The target is a Streptomyces protein with an HxlR-type helix-turn-helix domain. Its binding site centres on the end of a helix and the loop that follows, flanked by other helices and by strands.

Target sequence: MTSKRAKDLNVCGVTAAIAVIDGKWKTSLLWLLESGPHRPAELRRRLPGLSEKVLTQALREMEADGLVHREVHDVLPLKTVYSLTSFGRELSEALAPLSDWGHRRLDRLAAS

The starting binder is a nanobody, numbered sequentially along its chain: EVQLVESGGGLVQAGGSLRLSCVASGITISGRAMAWYRQPPGNERDWVATIKRGITEYADSVKGRFTVSRDNAKNTLYLQMNSLEPEDTATYYCWDSKSQIWGQGTLVTVSS

Modelled complex:
């Protein structure tokens, strides 16, 4: 199988982007991390209902997808801070117009 | 070279107001995600407020009392702080998302 069609790249681009924001929390985490580095406890405080286990799994997946960077400060007690990579910031910016479109859709549904 | 220089800190009585400035050089701040953080004495640096594309967000502890804004012509980010409390005492830092640069901070002391 050696097909490398440009058509596949066009379809794969949108599909690839959607794949990294799957699940309930990843878009919200991107939004919060755009505001700057955050400790996990701060992220949980800002997202009510987000458990430590679910947060850890989501951040781990986002790190594997190259969207966030995990830094451990070598000062006791050890402190973990998450921030967006430049690639993660690009995705966050790309999602803003989509969010605007989504809000307009919600407005239309409420009016009908 | 990106530089962020905070100013406007000082000693103020509880209930008072203060406006912090963050003058940027090496970047144009228009449209960028930028934030204010604060570090109380002996504590971690905490998120305070963020401005991005005309959207502002605030930590619960400052909501309704603090306002973040920017003047694109002066390339300056502001934090208006009203109804100050002794718990607002901290070094305040400006942060730019794209460059990930911090300013050197300006000290705010709120006395009772």
């Amino acid at each position: 199988m050696t097909s490398k069609r440009a058509k596949d790249l066009n379809v794969c681009g949108v599909t690839a982007a959607i794949a990294v924001i799957d699940g309930k929390w990843k878009t919200s985490l991107l939004w919060l991390l755009e505001s700057g580095p955050h400790r996990p406890a701060e992220l949980r405080r800002r997202l009510p209902g987000l458990s430590e286990k679910v947060l850890t799994q989501a951040l781990r997946e986002m790190e594997a997808d190259g969207l966030v960077h995990r830094e451990v400060h070598d000062v006791l007690p050890l402190k973990t801070v998450y921030s967006l990579t430049s690639f993660g910031r690009e995705l966050s910016e790309a999602l803003a117009p989509l969010s605007d479109w989504g809000h307009r859709r919600l407005d239309r549904l409420a009016a009908s | 070279e990106v530089q962020l220089v905070e100013s406007g800190g000082g000693l103020v009585q509880a209930g008072g107001s203060l406006r912090l400035s963050c003058v940027a050089s090496g970047i144009t701040i228009s449209g960028r995600a930028m934030a204010w953080y604060r570090q109380p004495p002996g504590n971690e640096r905490d998120w305070v407020a963020t401005i991005k594309r005309g959207i502002t967000e605030y930590a619960d502890s400052v909501k309704g009392r603090f306002t973040v804004s920017r003047d694109n012509a002066k390339n300056t980010l502001y934090l208006q702080m009203n109804s100050l409390e002794p718990e607002d005492t901290a070094t305040y830092y400006c942060w730019d998302s794209k460059s990930q640069i911090w300013g050197q901070g300006t000290l705010v002391t709120v006395s009772s």

All structures and binding outcomes here are a model's predictions, not measurements. Each round changes the baseline, the best binder so far.

## Round 1: Ala35Gly and Arg53Glu

The binder's framework Ala35 grazes target Ser35, and its CDR2 Arg53 rests against target Ala96. What do Ala35Gly and Arg53Glu do together?

Computed binding goes down sharply, and the baseline stays. The model cannot place the variant reliably. A loosened framework or the charge reversal could be responsible.

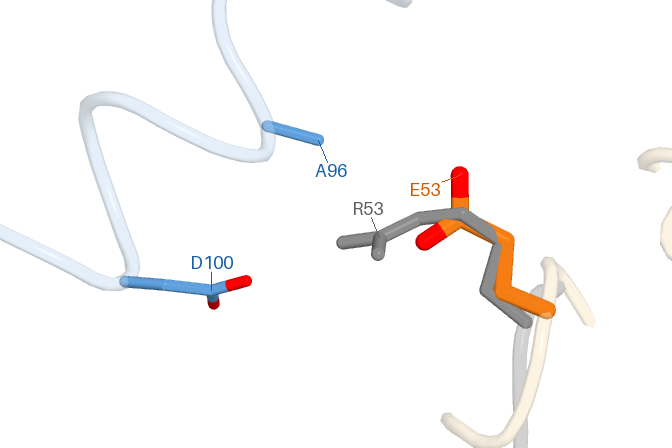
Arg53Glu is overlaid on the earlier pose, with the old side chain gray, the new one orange, and target Ala96 and Asp100 blue. Throughout, dashed lines are the polar contacts of just the one model drawn; the text follows the consensus of the predictions, so the two can differ.

## Round 2: Trp95Asn

Trp95 in CDR3 lies across target Ser35, Gly36 and Pro37. How does Trp95Asn fare?

It is strongly disfavored by the calculation and is dropped. No dependable complex emerges, probably because a small amide cannot cover this turn as an aromatic ring does.

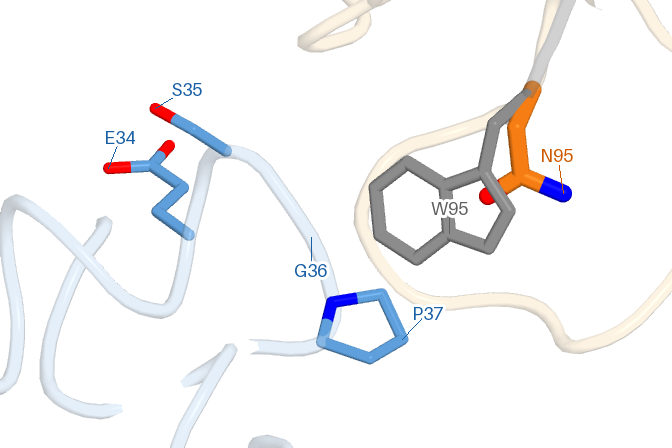
Trp95Asn is overlaid on the earlier pose beside target Glu34, Ser35, Gly36 and Pro37.

## Round 3: Ile55Phe and Gln100Glu

Ile55 in CDR2 touches target Trp31, while Gln100 in CDR3 hydrogen-bonds to the backbone of target Leu84. What follows from Ile55Phe with Gln100Glu?

The pair is far inferior by the score and is discarded. Its binding geometry is uncertain. Phenylalanine may crowd Trp31, and glutamate lacks glutamine's hydrogen-bond donor, but neither change is tested alone.

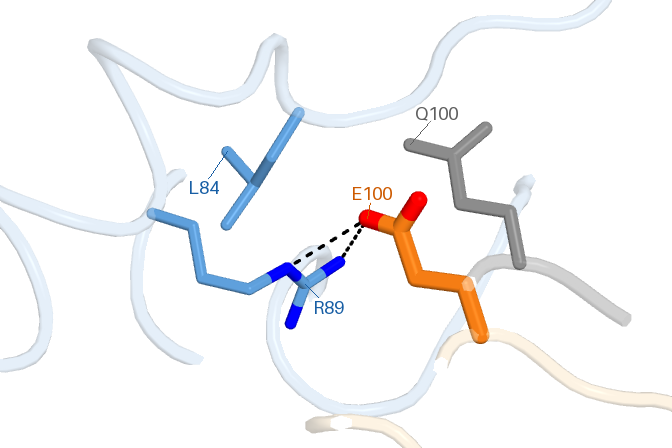
Gln100Glu is shown with target Leu84 and Arg89.

## Round 4: Ala33Lys and Arg53Val

Ala33 in CDR1 sits against target Glu34, and binder Arg53 against target Ala96. What happens with Ala33Lys and Arg53Val?

By the model, the variant is much less likely to bind, so neither change is kept. It has no trustworthy placement. Lysine might be too long despite complementing Glu34 in charge, or valine might lack arginine's reach.

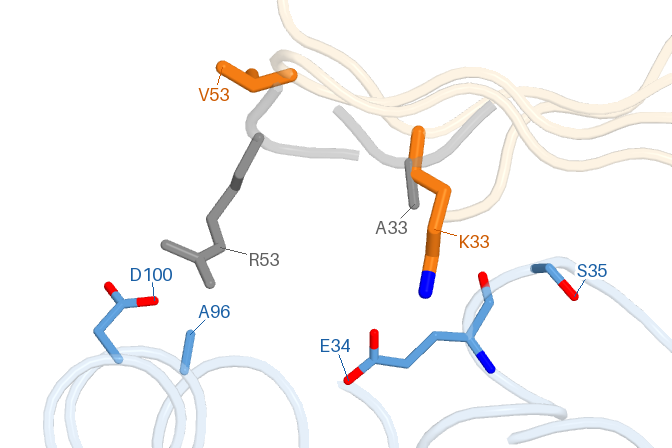
Ala33Lys and Arg53Val appear with target Glu34, Ser35, Ala96 and Asp100.

## Round 5: Ser97Trp

Ser97 in CDR3 only brushes target Glu34 and Arg89. What is the effect of Ser97Trp?

Computed binding falls steeply, and serine stays. The model settles on no clear arrangement, perhaps because the bulky ring does not fit. Light contact need not mean spare room.

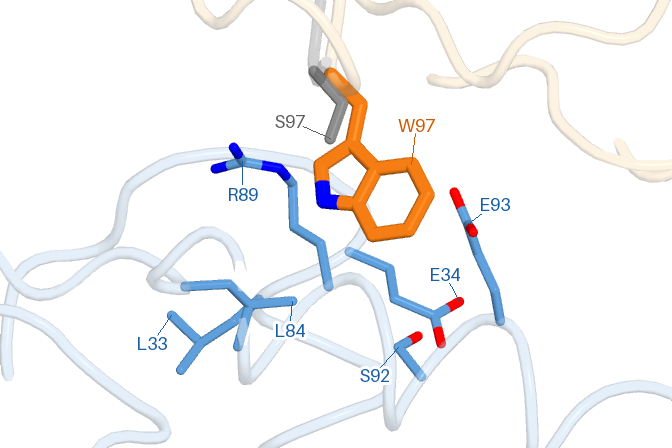
Ser97Trp is shown among target Leu33, Glu34, Leu84, Arg89, Ser92 and Glu93.

## Round 6: Thr50Leu

Thr50 in CDR2 nestles against target Ser35 and hydrogen-bonds to it. How does Thr50Leu compare?

The calculation heavily disfavors it, leaving the baseline unchanged. Its contacts cannot be read reliably, but leucine plausibly adds bulk while depriving Ser35 of a polar partner.

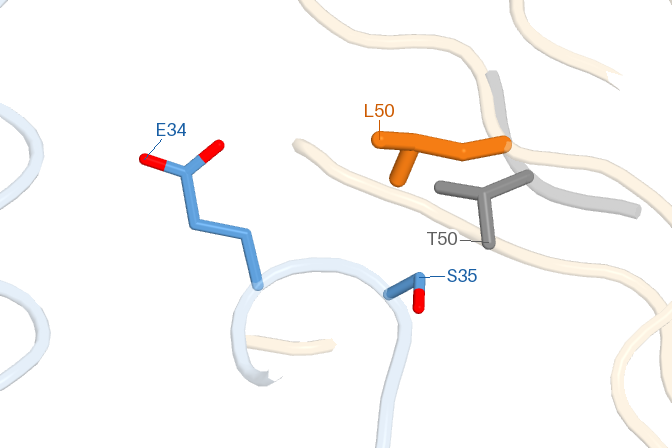
Thr50Leu appears beside target Glu34 and Ser35.

## Round 7: Thr50Asn

What if the same threonine, with its hydrogen bond to target Ser35, undergoes Thr50Asn?

This variant is more likely to bind, by the model, and becomes the baseline. Asn50 keeps both the contact and the hydrogen bond with Ser35. Elsewhere, binder Arg53 reaches target Trp31, binder Ser97 hydrogen-bonds to the backbone of target Glu34, and binder Gln100 bonds to target Arg89. The short amide may let the surrounding loops settle more snugly.

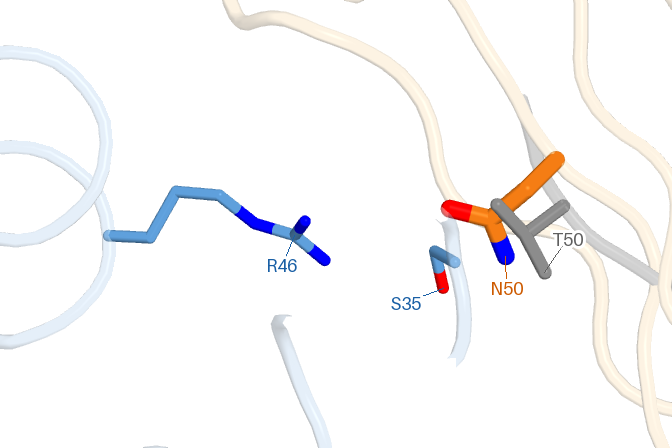
Thr50Asn is shown with target Ser35 and Arg46.

## Round 8: Ala33Asp

Binder Ala33 now makes only glancing contact with target Glu34. What does Ala33Asp do?

It is inferior by the score and is not kept. Asp33 puts a negative charge close to that of Glu34, so repulsion is the likely cause. Binder Lys52 also loses a hydrogen bond to target Ser35, and binder Ile55 loses contact with target Trp31.

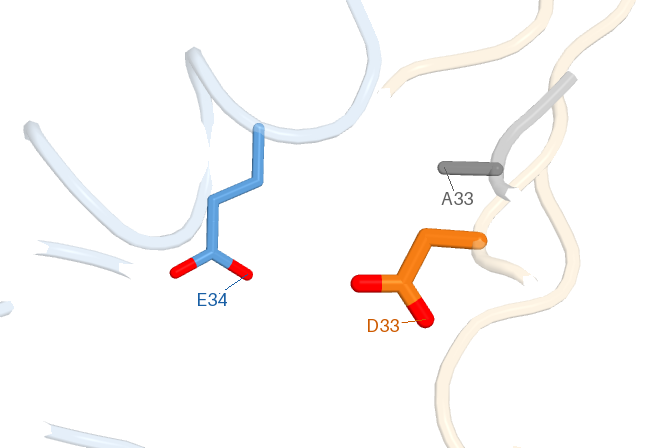
Ala33Asp appears next to target Glu34.

## Round 9: Asn50Lys

Binder Asn50 touches and hydrogen-bonds to target Ser35. Where does Asn50Lys lead?

Computed binding goes down a long way, and asparagine remains. No reliable complex is predicted. A long, positive side chain probably fits poorly here, especially with target Arg46 nearby.

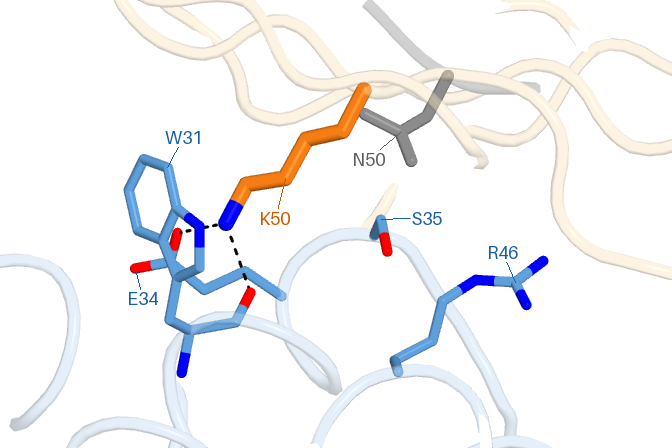
Asn50Lys is shown with target Trp31, Glu34, Ser35 and Arg46.

## Round 10: Asn50Gln

And Asn50Gln, which lengthens the side chain bonded to target Ser35 by one carbon?

It is strongly disfavored by the calculation and set aside. The model cannot position it with confidence. Since the amide is retained, length seems to matter as well as polarity.

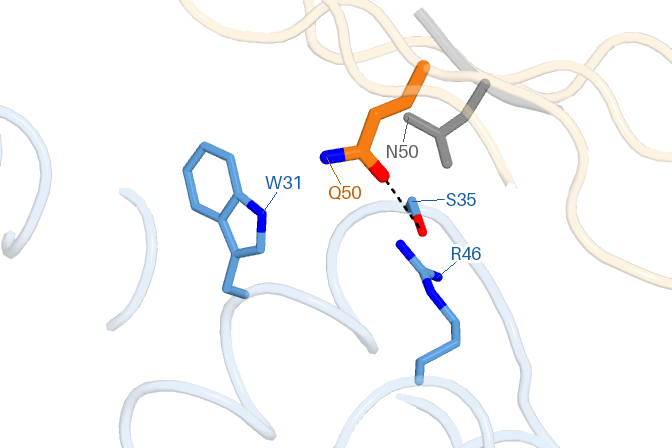
Asn50Gln appears with target Trp31, Ser35 and Arg46.

## Round 11: Ser97Pro

In this baseline, binder Ser97 hydrogen-bonds to the backbone of target Glu34. What comes of Ser97Pro?

The model rates it far less likely to bind, so the baseline holds. Its placement is unresolved. Proline has neither a hydroxyl nor a backbone NH to donate a hydrogen bond, and it may also bend CDR3.

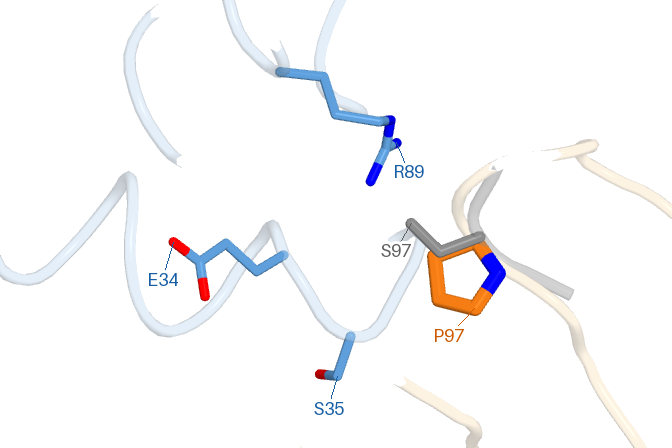
Ser97Pro is shown with target Glu34, Ser35 and Arg89.

## Round 12: Lys52Leu and Glu57Asp

In CDR2, Lys52 and Glu57 both touch target Trp31. Lys52 hydrogen-bonds to its backbone and to target Ser35, while Glu57 hydrogen-bonds to Trp31 and forms a salt bridge with target Arg46. How do Lys52Leu and Glu57Asp fare together?

Computed binding goes up, and both enter the baseline. Leu52 lies against target Trp31 and Glu34, and Asp57 keeps just the salt bridge. Binder Arg45 gains a hydrogen bond from its backbone to target Arg39, and binder Arg53 gains one to the backbone of target Ser92. Nonpolar packing on Trp31 may outweigh the lost bonds, though neither change can be credited alone.

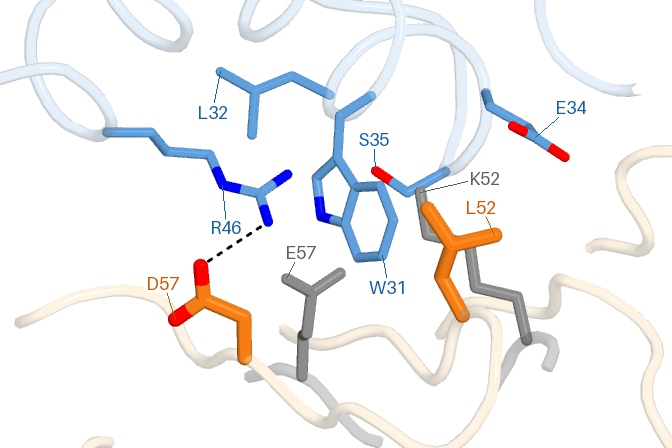
Lys52Leu and Glu57Asp appear with target Trp31, Leu32, Glu34, Ser35 and Arg46.

## Round 13: Asp57Gln

Binder Asp57 pairs its charge with target Arg46. What does Asp57Gln bring?

The calculation disfavors it, and aspartate stays. Gln57 offers Arg46 only a hydrogen bond, and binder Asn50 loses its bond to target Ser35. Binder Glu44 gains contact with target Arg39 and a salt bridge to target Lys79, apparently too little to compensate.

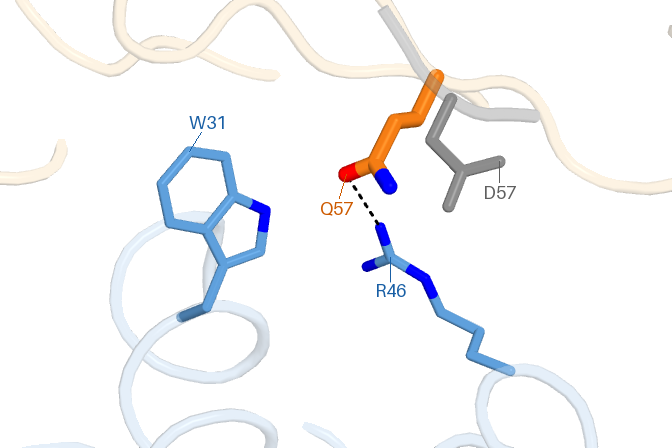
Asp57Gln is shown with target Trp31 and Arg46.

## Round 14: Ile55Val

Binder Ile55 leans on target Trp31. What happens when Ile55Val trims it by one carbon?

Computed binding is essentially unchanged, and the baseline keeps isoleucine. Val55 has no consistent contact with the target, suggesting that this bit of packing contributes little.

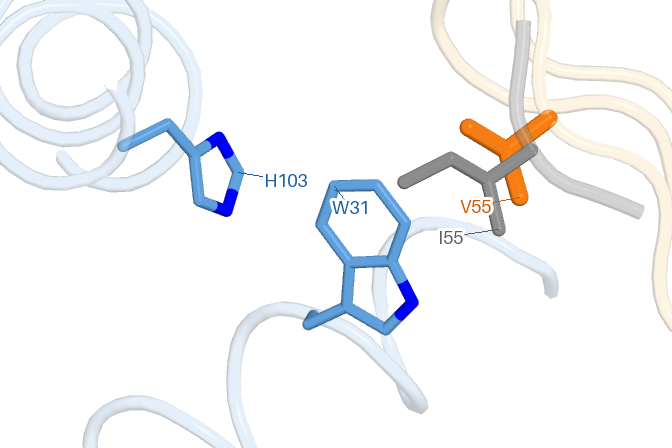
Ile55Val appears with target Trp31 and His103.

## Round 15: Leu52Asp

Binder Leu52 fits against target Trp31 and Glu34. How does Leu52Asp compare?

By the score it is far inferior, so leucine is retained. No convincing complex is found. Aspartate probably gives up the packing that both leucine and lysine supply, while repelling Glu34.

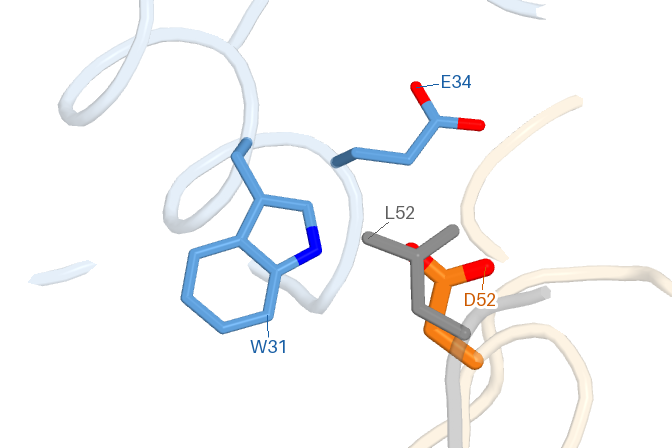
Leu52Asp is shown beside target Trp31 and Glu34.

## Round 16: Ser97Tyr

Binder Ser97 still bonds to the backbone of target Glu34. What is the result of Ser97Tyr?

Binding becomes much less likely, by the model, and the change is dropped. The new contacts are uncertain. Tyrosine keeps a hydroxyl, but on a ring that, like tryptophan's, is probably too large here.

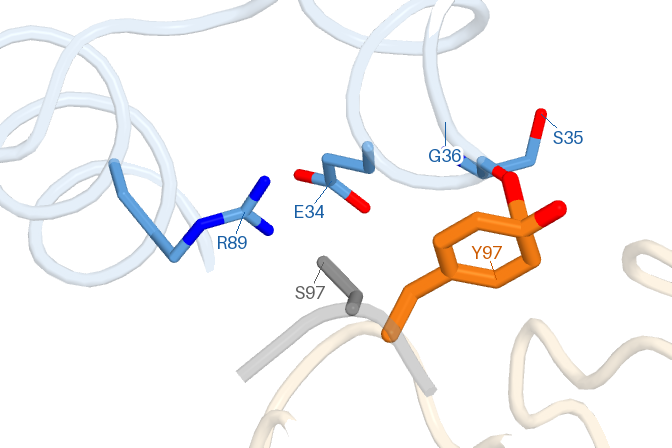
Ser97Tyr appears with target Glu34, Ser35, Gly36 and Arg89.

## Round 17: Trp95Tyr

Binder Trp95 covers target Ser35, Gly36 and Pro37. What does Trp95Tyr do?

It is favored by the calculation and joins the baseline. Tyr95 stays against Gly36 and Pro37 but no longer covers Ser35. Binder Lys98 takes over from binder Gln100 in packing against target Arg89. The smaller ring may preserve the aromatic contact while letting CDR3 sit more comfortably.

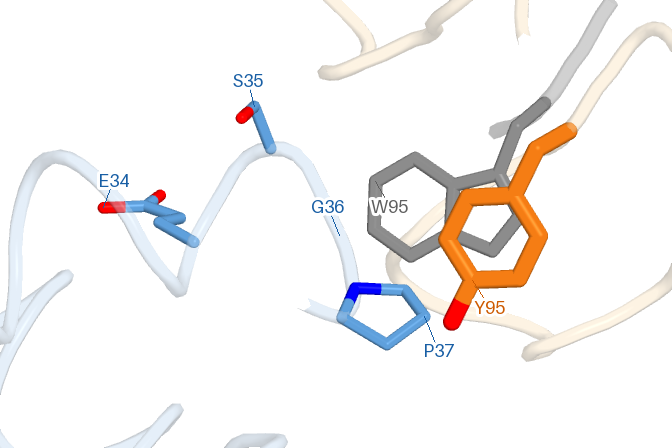
Trp95Tyr is shown with target Glu34, Ser35, Gly36 and Pro37.

## The resulting design

The best design overall comes from round 17 and carries Thr50Asn, Lys52Leu, Glu57Asp and Trp95Tyr. By the model it is far more likely to bind than the start, and its interface is predicted with confidence.

Final sequence: EVQLVESGGGLVQAGGSLRLSCVASGITISGRAMAWYRQPPGNERDWVANILRGITDYADSVKGRFTVSRDNAKNTLYLQMNSLEPEDTATYYCYDSKSQIWGQGTLVTVSS

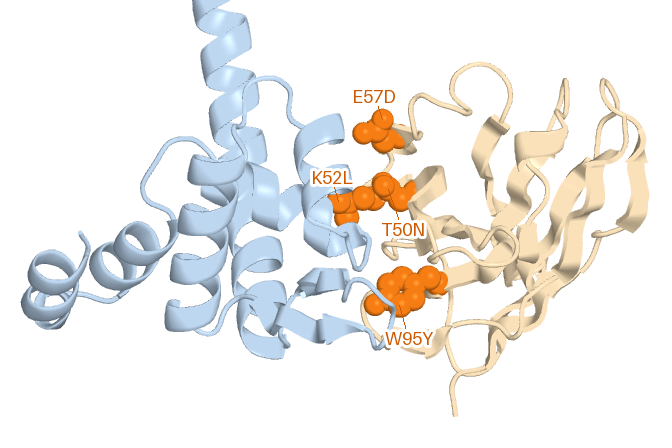
The whole final complex shows the target in pale blue, the binder in pale orange, and side chains that differ from the start as orange spheres.

## What does this target want from a binder?

In CDR2, the predictions favor a short polar side chain at 50, where asparagine hydrogen-bonds to target Ser35 and Arg46. They also favor nonpolar packing from 52 onto target Trp31 and Glu34, and an acid at 57 facing Arg46. Binder Arg53 ends up touching target Trp31 and Ala96 and forming a salt bridge with Glu34, though it is never changed alone. Position 55 accepts isoleucine or valine.

In CDR3, they favor an aromatic ring at 95 over target Gly36 and Pro37, preferably tyrosine, and a small serine at 97 bonding to target Glu34 and Arg89. The framework adds contacts that no round tests: binder Tyr37 and Trp102 meet target Pro37, binder Asp46 pairs with target Arg39, and binder Trp47 rests on target His38 and Arg46.

The predictions argue against acids at binder positions 33 and 52, near target Glu34, and against long or nonpolar side chains at 50. They likewise disfavor losing the charge at 57, losing the ring at 95, and putting a bulky aromatic or proline at 97.